User: The target is a MaoC-like domain-containing protein: MTDLPPLTETTTLRRLVEYAGASGDFYDMHYDLDFARSLGHPELAVHGLLKAAYLGRLVTGWLEGRGRLAMLEVSYRGMDFRDRAHTCRGRVVSASGDRAELELWGEDDTGRRTTLGRAEVIYDEETPR

The starting antibody Fv, numbered sequentially along each chain, is: VH: QVQLQESGPGLVKPSETLSLTCTVSGFDGGVNEFHWVRQAPGKGLEWLGVIDQRGDAGYNTPFTSRLTISVDTSKNQFSLKLSSVTAADTAVYYCARNFPLTIEHWGQGTLVTVSS VL: EIVLTQSPDFQSVTPKEKVTITCRASQSVGKSLHWYQQKPDQSPKLLIKHASTLHSGIPSRFSGSGSGTDFTLTINSLEAEDAATYYCQQDFSLPETFGQGTKLEIK

Backbone model:
Amino acid sequence: MTDLPPLTETTTLRRLVEYAGASGDFYDMHYDLDFARSLGHPELAVHGLLKAAYLGRLVTGWLEGRGRLAMLEVSYRGMDFRDRAHTCRGRVVSASGDRAELELWGEDDTGRRTTLGRAEVIYDEETPR
Amino acid sequence: QVQLQESGPGLVKPSETLSLTCTVSGFDGGVNEFHWVRQAPGKGLEWLGVIDQRGDAGYNTPFTSRLTISVDTSKNQFSLKLSSVTAADTAVYYCARNFPLTIEHWGQGTLVTVSS
Amino acid sequence: EIVLTQSPDFQSVTPKEKVTITCRASQSVGKSLHWYQQKPDQSPKLLIKHASTLHSGIPSRFSGSGSGTDFTLTINSLEAEDAATYYCQQDFSLPETFGQGTKLEIK
Repeated sequence: MTDLPPLTETTTLRRLVEYAGASGDFYDMHYDLDFARSLGHPELAVHGLLKAAYLGRLVTGWLEGRGRLAMLEVSYRGMDFRDRAHTCRGRVVSASGDRAELELWGEDDTGRRTTLGRAEVIYDEETPR
Repeated sequence: QVQLQESGPGLVKPSETLSLTCTVSGFDGGVNEFHWVRQAPGKGLEWLGVIDQRGDAGYNTPFTSRLTISVDTSKNQFSLKLSSVTAADTAVYYCARNFPLTIEHWGQGTLVTVSS
Repeated sequence: EIVLTQSPDFQSVTPKEKVTITCRASQSVGKSLHWYQQKPDQSPKLLIKHASTLHSGIPSRFSGSGSGTDFTLTINSLEAEDAATYYCQQDFSLPETFGQGTKLEIK
């Protein structure tokens, strides 16, 4: 099994604000610290779909233009918070022809898996001149 | 090839603790989540909970006060303890493993009867 | 908690006919919906994963479709050996849940 190079992200308040604007997801725990703490969270929470985007970047960064991400599915297991390191990891679990299936996951700064993922990639053919 | 086998007492008295162990004969790396699912006689499948190799567990809501799932990676085992059992806990108990993101490998199941 | 509701609960079917079973989720699960077959006194067996992907070794007469909240399992030409109980299951978020089951019997 081939492991992907890890991708570590630290989500800043600016990125949370940018993502809320882009996605339309303005639930208060992503930008109102008093509200997040009233729910028992230590910090502002990272959007689930932003974490899914991090897994997408893990795959596209690994591909380096050799192909495309054809499918990405995620399952959420826990919360992630701003200004904490979040490490995305993955491995190739099968490959056939021009396709590969990947297992992905995101870990919080304690190593807990807070996001699980599955992806399918399609490799490009090299085009002779 | 992944294989799972449940073991434990088939008979438990009311109010006592039901205790089961699942032995996994192999791993393939990556994310490993281990599940307990039960099925009362003549009824449907009921998901009880999941644990990963790190010991991080999640439980079905009705069981959060009575159910403990644990893992011992050095022995390739994970276990279930269900306290304060009643006749309603009589079921076939399955252990299972997902890969990737799908419960794919199931044990054969073990019937546990709660009776005085 | 995401509730999965299957329809029908029970169906008596004739061999060679097309059978359709539905599963409706109380909220979106994307494509994180899977189908299992269970015969009497046996463990569940994975048929369809991720809504529509046929699991290895499963006959091509089985197919799945859907995304979000509405999903369908289809058996295109029923065989006698397909008499069983069928369950949908979601693992999009915890707690994971199963549908109540659909029992198919041969006429």

Advisor: Every structure and binding effect here is a computed prediction, not a laboratory measurement.

User: With H: and L: marking the antibody chains and target residues unprefixed, round 1 is L:D91E with L:L94D. L:Asp91 makes a backbone hydrogen bond to Ser75, and L:Leu94 lies against Arg77. How does the variant's affinity compare with the start's?

Advisor: It is predicted to fall far short, so the start remains the incumbent. No reliable pose emerges, and neither mutation can be singled out.

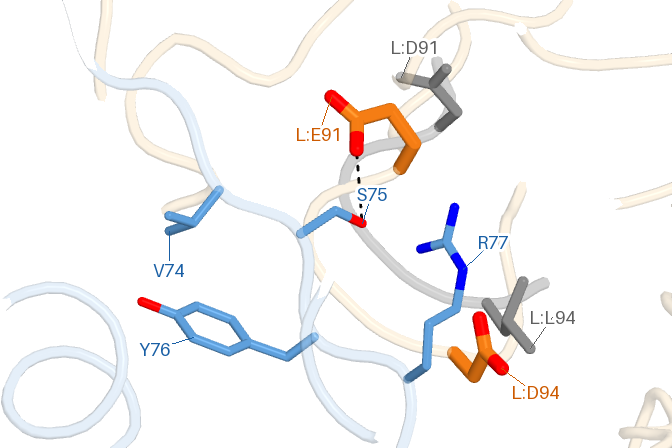
L:D91E and L:L94D near Ser75 and Arg77, with old side chains gray, new ones orange and target residues blue. Each close-up shows one of several predicted models, with close polar atoms joined by dashes; some don't hold up in repeat predictions, and the text doesn't count them.

User: Round 2 is H:F99Y, where H:Phe99 rests on Val93. Is it expected to keep, gain or lose binding?

Advisor: It is likely to lose a great deal. Its placement is uncertain, but the added hydroxyl may be poorly accommodated beside nonpolar Val93.

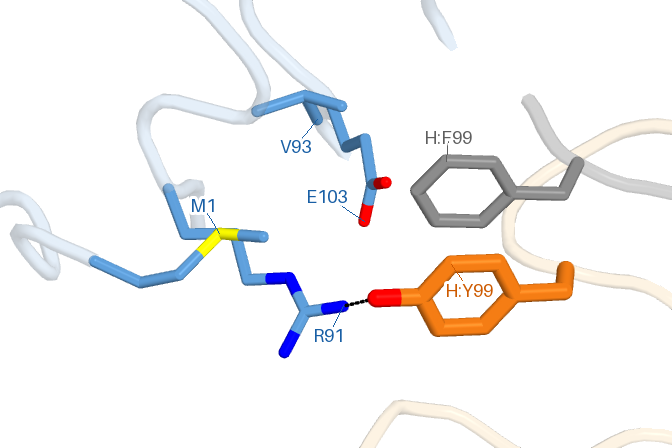
H:F99Y beside Arg91, Val93 and Glu103.

User: Round 3 combines H:D28Q, H:E33D and L:H50D. H:Asp28 forms a salt bridge with Arg91, H:Glu33 pairs with Arg77 and touches Leu116, and L:His50 hydrogen-bonds to Arg118. Would this hurt the binder's grip?

Advisor: Yes, predicted binding weakens sharply, with no dependable pose. Removing the charge facing Arg91 could contribute, though the effects are inseparable.

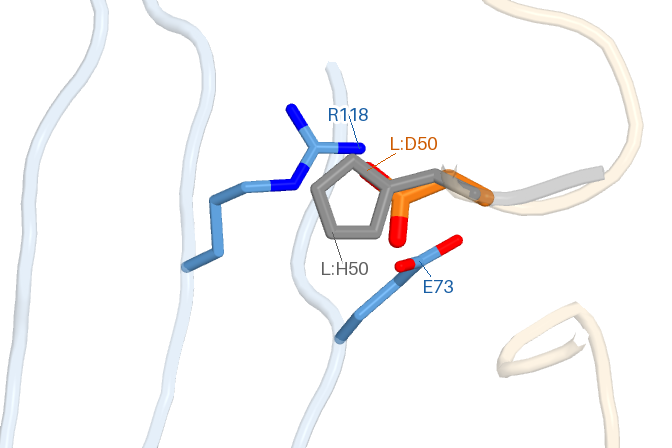
L:H50D overlaid on the earlier pose, near Glu73 and Arg118.

User: Round 4 pairs H:D52G with L:D91T. H:Asp52 has a salt bridge to Arg113, and L:Asp91 its backbone bond to Ser75. How does affinity change?

Advisor: The prediction lowers it. The new contacts are unresolved, but glycine cannot pair with Arg113, which may be part of the cost.

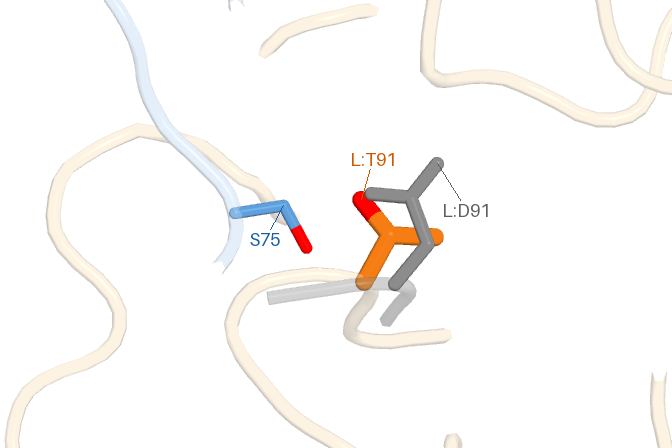
L:D91T next to Ser75.

User: Round 5 is H:R54T. H:Arg54 hydrogen-bonds to the Thr110 backbone and leans on Gly111. What happens to affinity?

Advisor: Computed affinity falls steeply, leaving the start as incumbent. There is no trustworthy pose, but threonine is plausibly too short to reach this target loop.

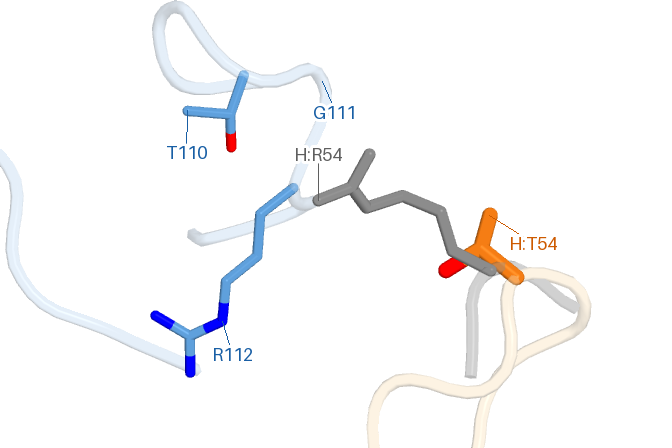
H:R54T beside Thr110, Gly111 and Arg112.

User: Round 6 brings H:Q53E and H:N98M. H:Gln53 only grazes Arg113, and H:Asn98 has no consistent contact. Can this variant out-bind the incumbent?

Advisor: Yes, by a wide predicted margin, and it becomes the incumbent. H:Glu53 forms a salt bridge with Arg113, and H:Met98 lies against Arg77. H:Arg54 leaves Thr110 to pair with Glu107 and bond to the Gly111 backbone, although this puts it near the like-charged Arg113. Better charge pairing and added packing may both help, but neither mutation is isolated.

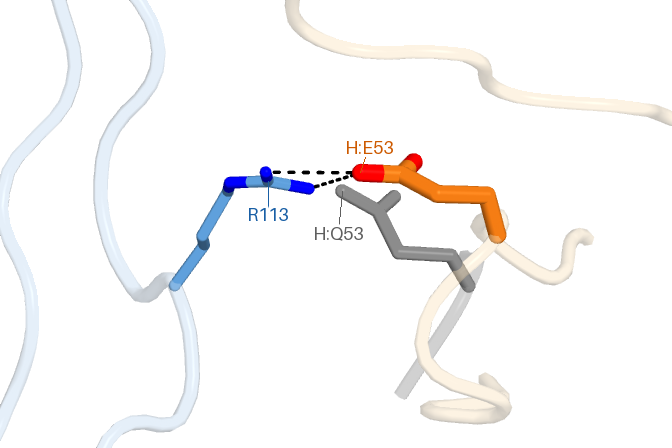
H:Q53E with Arg113.

User: Round 7 combines H:G30L, H:D56A and L:S32Y. H:Gly30 skims Arg91 and Glu103, H:Asp56 pairs with Arg112, and L:Ser32 brushes Val74. How does this compare with the incumbent?

Advisor: It falls far short in predicted affinity and finds no convincing pose. Crowding by the larger side chains or the lost salt bridge could be responsible.

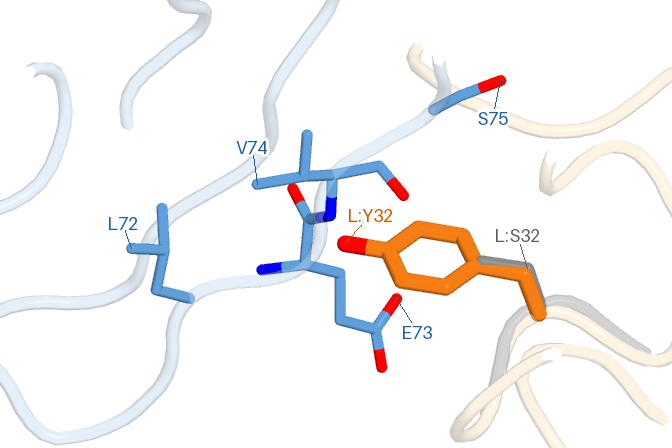
L:S32Y overlaid on the earlier pose, near Glu73, Val74 and Ser75.

User: Round 8 combines H:E33D, H:F99Y and L:F92V. H:Glu33 pairs with Arg77, H:Phe99 now grazes Glu103, and L:Phe92 holds Tyr76 through packing and a backbone-to-backbone hydrogen bond. Should it keep, gain or lose binding?

Advisor: It is expected to lose heavily. H:Asp33 retains the salt bridge and H:Tyr99 stays marginal, but L:Val92 only brushes Tyr76. Contacts with Arg112 and the L:His50 bond to Arg118 also disappear, suggesting a broadly loosened interface. H:F99Y is a suspect, given round 2.

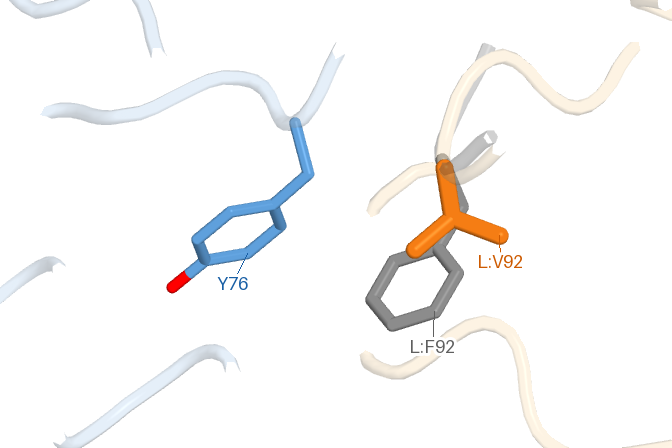
L:F92V beside Tyr76, with the old binder overlaid on the new pose.

User: Round 9 is H:M98P, replacing the methionine against Arg77. Would that hurt the grip?

Advisor: Yes, modelled binding is much weaker. No clear pose results, but proline may distort CDR-H3 as well as sacrificing the methionine's packing.

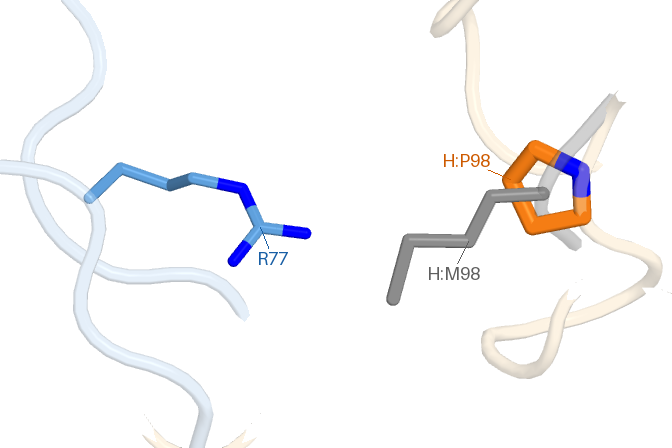
H:M98P overlaid on the earlier pose, near Arg77.

User: Round 10 combines H:L101F, L:D91S and L:F92M. H:Leu101 covers Glu73 and Leu116 through Arg118, while L:Asp91 and L:Phe92 make backbone bonds to Ser75 and Tyr76. How does affinity change?

Advisor: The prediction leaves it about unchanged, so the incumbent stays. H:Phe101 also reaches Val74 and Ser75, and L:Ser32 gains a hydrogen bond to Glu73, without net benefit. Both backbone bonds survive, presumably because they need no particular side chain.

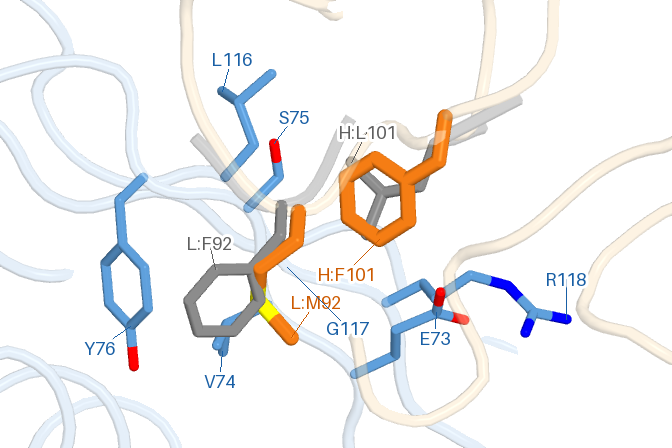
H:L101F and L:F92M against Glu73 through Tyr76 and Leu116 through Arg118.

User: Round 11 combines H:R54Y, H:P100L and L:F92V. H:Arg54 engages Glu107, Gly111 and Arg113, H:Pro100 touches Arg118, and L:Phe92 holds Tyr76. What happens to affinity?

Advisor: Predicted affinity rises, making this the incumbent. H:Tyr54 lies along Arg112 and Arg113, bonding to the latter's backbone. H:Leu100 spreads over Val93, Glu101, Glu103 and Arg118, while L:Val92 has no lasting contact. Backbone bonds form to Arg91 and Arg113, but the H:Asp52 salt bridge and some Arg112 contacts go. The leucine's wider coverage is one possible reason for the gain.

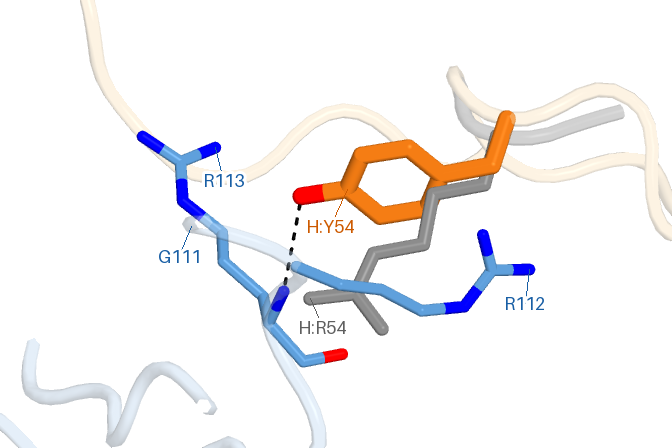
H:R54Y near Gly111, Arg112 and Arg113, with the old binder overlaid on the new pose.

User: Round 12 is H:Y54R, reverting the tyrosine that lies along Arg112 and Arg113. Can it out-bind the incumbent?

Advisor: Yes, it is predicted to, and it takes over. H:Arg54 regains Glu107 and Gly111, H:Asp52 pairs with Arg113 again, H:Asp56 returns to Arg112, and H:Met98 meets Leu116. These apparently outweigh losing the backbone bonds gained in round 11. That round's improvement therefore seems to come from H:P100L, L:F92V or both, which are retained.

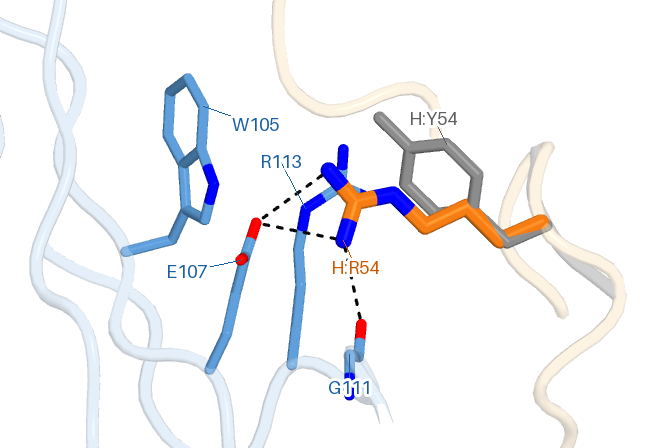
H:Y54R near Glu107, Gly111 and Arg113, with the old binder overlaid on the new pose.

User: Round 13 is H:L101I. H:Leu101 now spans two target strands, Glu73 through Ser75 and Leu116 through Arg118. How does the variant compare with the incumbent?

Advisor: It matches it closely in computed affinity and is not adopted. Isoleucine covers the same residues, though L:Asp91 loses a salt bridge to Arg77. Hydrophobic bulk seems to matter more here than exact shape.

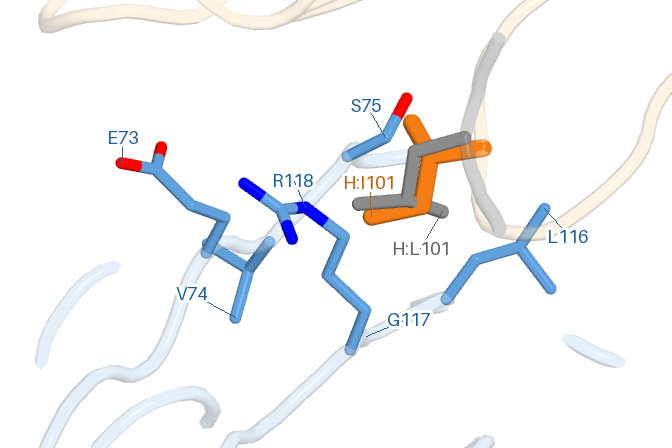
H:L101I against Glu73 through Ser75 and Leu116 through Arg118.

User: Round 14 is L:D91S alone. L:Asp91 has the backbone bond to Ser75 and that bridge to Arg77. Is it expected to keep, gain or lose binding?

Advisor: It is likely to keep it, and the incumbent stands. Serine preserves the backbone bond, while the bridge and the H:Met98 contact with Leu116 vanish, suggesting that neither contributes much.

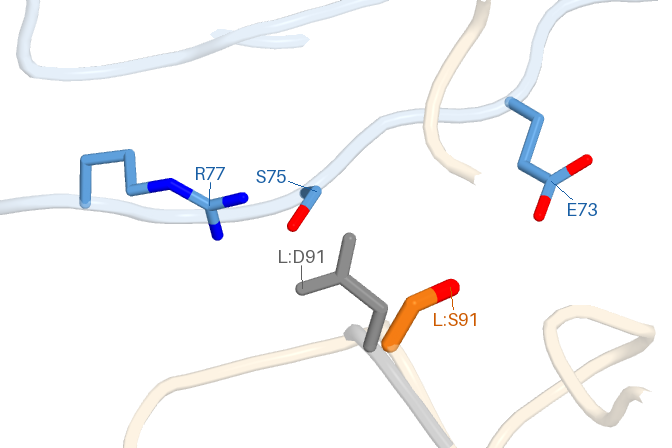
L:D91S near Glu73, Ser75 and Arg77.

User: Round 15 is L:S32G, where L:Ser32 lightly touches Glu73 and Val74. Would it hurt the grip?

Advisor: No, modelled binding holds steady, leaving the incumbent in place. Glycine still skims Glu73, so the serine probably adds little. The links from L:His50 to Glu73 and L:Asp91 to Arg77 lapse without evident cost.

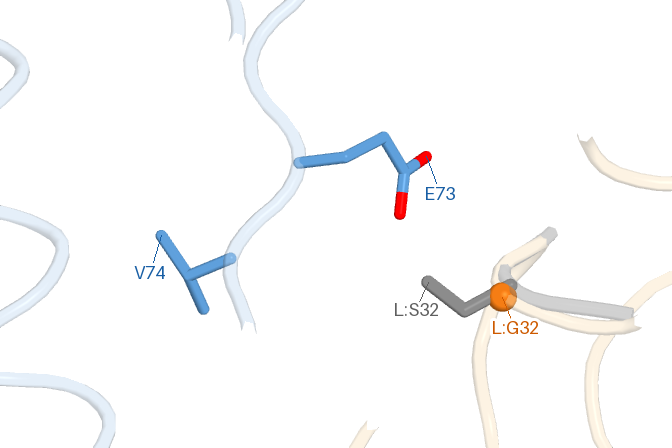
L:S32G beside Glu73 and Val74.

User: Round 16 is H:F99W. H:Phe99 sits at the fringe of Arg91, Val93 and Glu103. How does affinity change?

Advisor: It is predicted to stay about level, so phenylalanine remains. Tryptophan settles against Val93, and L:Asp91 loses its Arg77 bridge. Size alone seems not to explain the tyrosine result in round 2, although the surrounding sequence now differs.

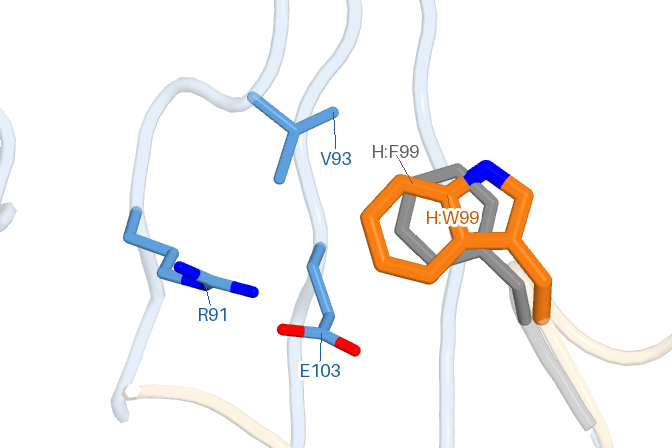
H:F99W among Arg91, Val93 and Glu103.

User: Round 17 pairs L:K31R with L:H50W. L:Lys31 hardly reaches Glu73, while L:His50 hydrogen-bonds to Glu73 and Arg118. What happens to affinity?

Advisor: Predicted affinity holds steady, and neither mutation is kept. L:Arg31 forms a salt bridge with Glu73, L:Trp50 rests on Glu73 and Arg118 without the hydrogen bonds, and H:Leu101 loses touch with Glu73. The gains and losses may cancel.

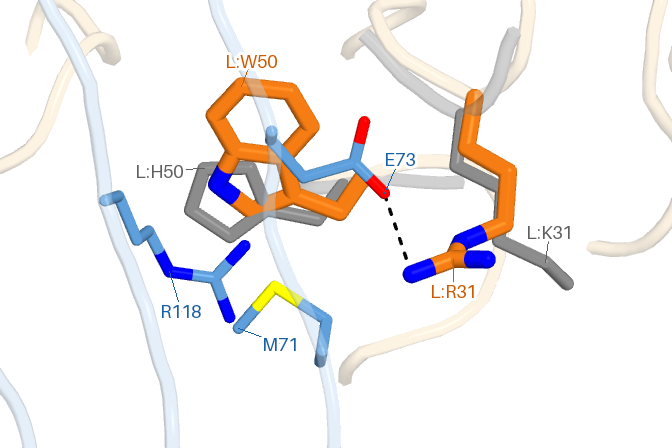
L:H50W and L:K31R near Met71, Glu73 and Arg118.

User: Which design is best overall?

Advisor: The round 12 design, carrying H:Q53E, H:N98M, H:P100L and L:F92V, has a confidently modelled interface and is predicted to bind far better than the start: VH: QVQLQESGPGLVKPSETLSLTCTVSGFDGGVNEFHWVRQAPGKGLEWLGVIDERGDAGYNTPFTSRLTISVDTSKNQFSLKLSSVTAADTAVYYCARMFLLTIEHWGQGTLVTVSS VL: EIVLTQSPDFQSVTPKEKVTITCRASQSVGKSLHWYQQKPDQSPKLLIKHASTLHSGIPSRFSGSGSGTDFTLTINSLEAEDAATYYCQQDVSLPETFGQGTKLEIK

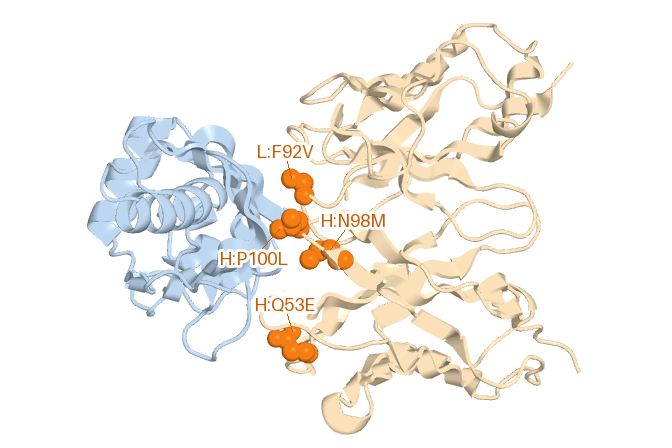
The final complex, with the target pale blue, the binder pale orange and side chains that differ from the start as orange spheres.

User: What does this target want from a binder?

Advisor: The predictions favor acidic side chains facing its arginines: H:Asp28 at Arg91, H:Glu33 and L:Glu96 at Arg77, and H:Asp52 and H:Glu53 at Arg113. H:Arg54 supplies a long, positive partner for Glu107 and fares better than threonine or tyrosine.

Across the target's strands, they favor hydrophobic coverage from H:Val31, H:Met98, H:Leu100 and H:Leu101, with isoleucine an equal substitute at the last. L:Asp91 and L:Val92 hold Ser75 and Tyr76 through backbone bonds and allow some side-chain variety, while extra contacts around Glu73 bring no clear gain.

They argue against H:M98P, H:R54T and H:F99Y, each very costly alone. Removing the acids that face Arg91, Arg112 or Arg113, adding bulk at H:Gly30 or L:Ser32, and putting aspartate in place of L:His50 or L:Leu94 also look unfavorable, though that evidence comes only from combined mutations.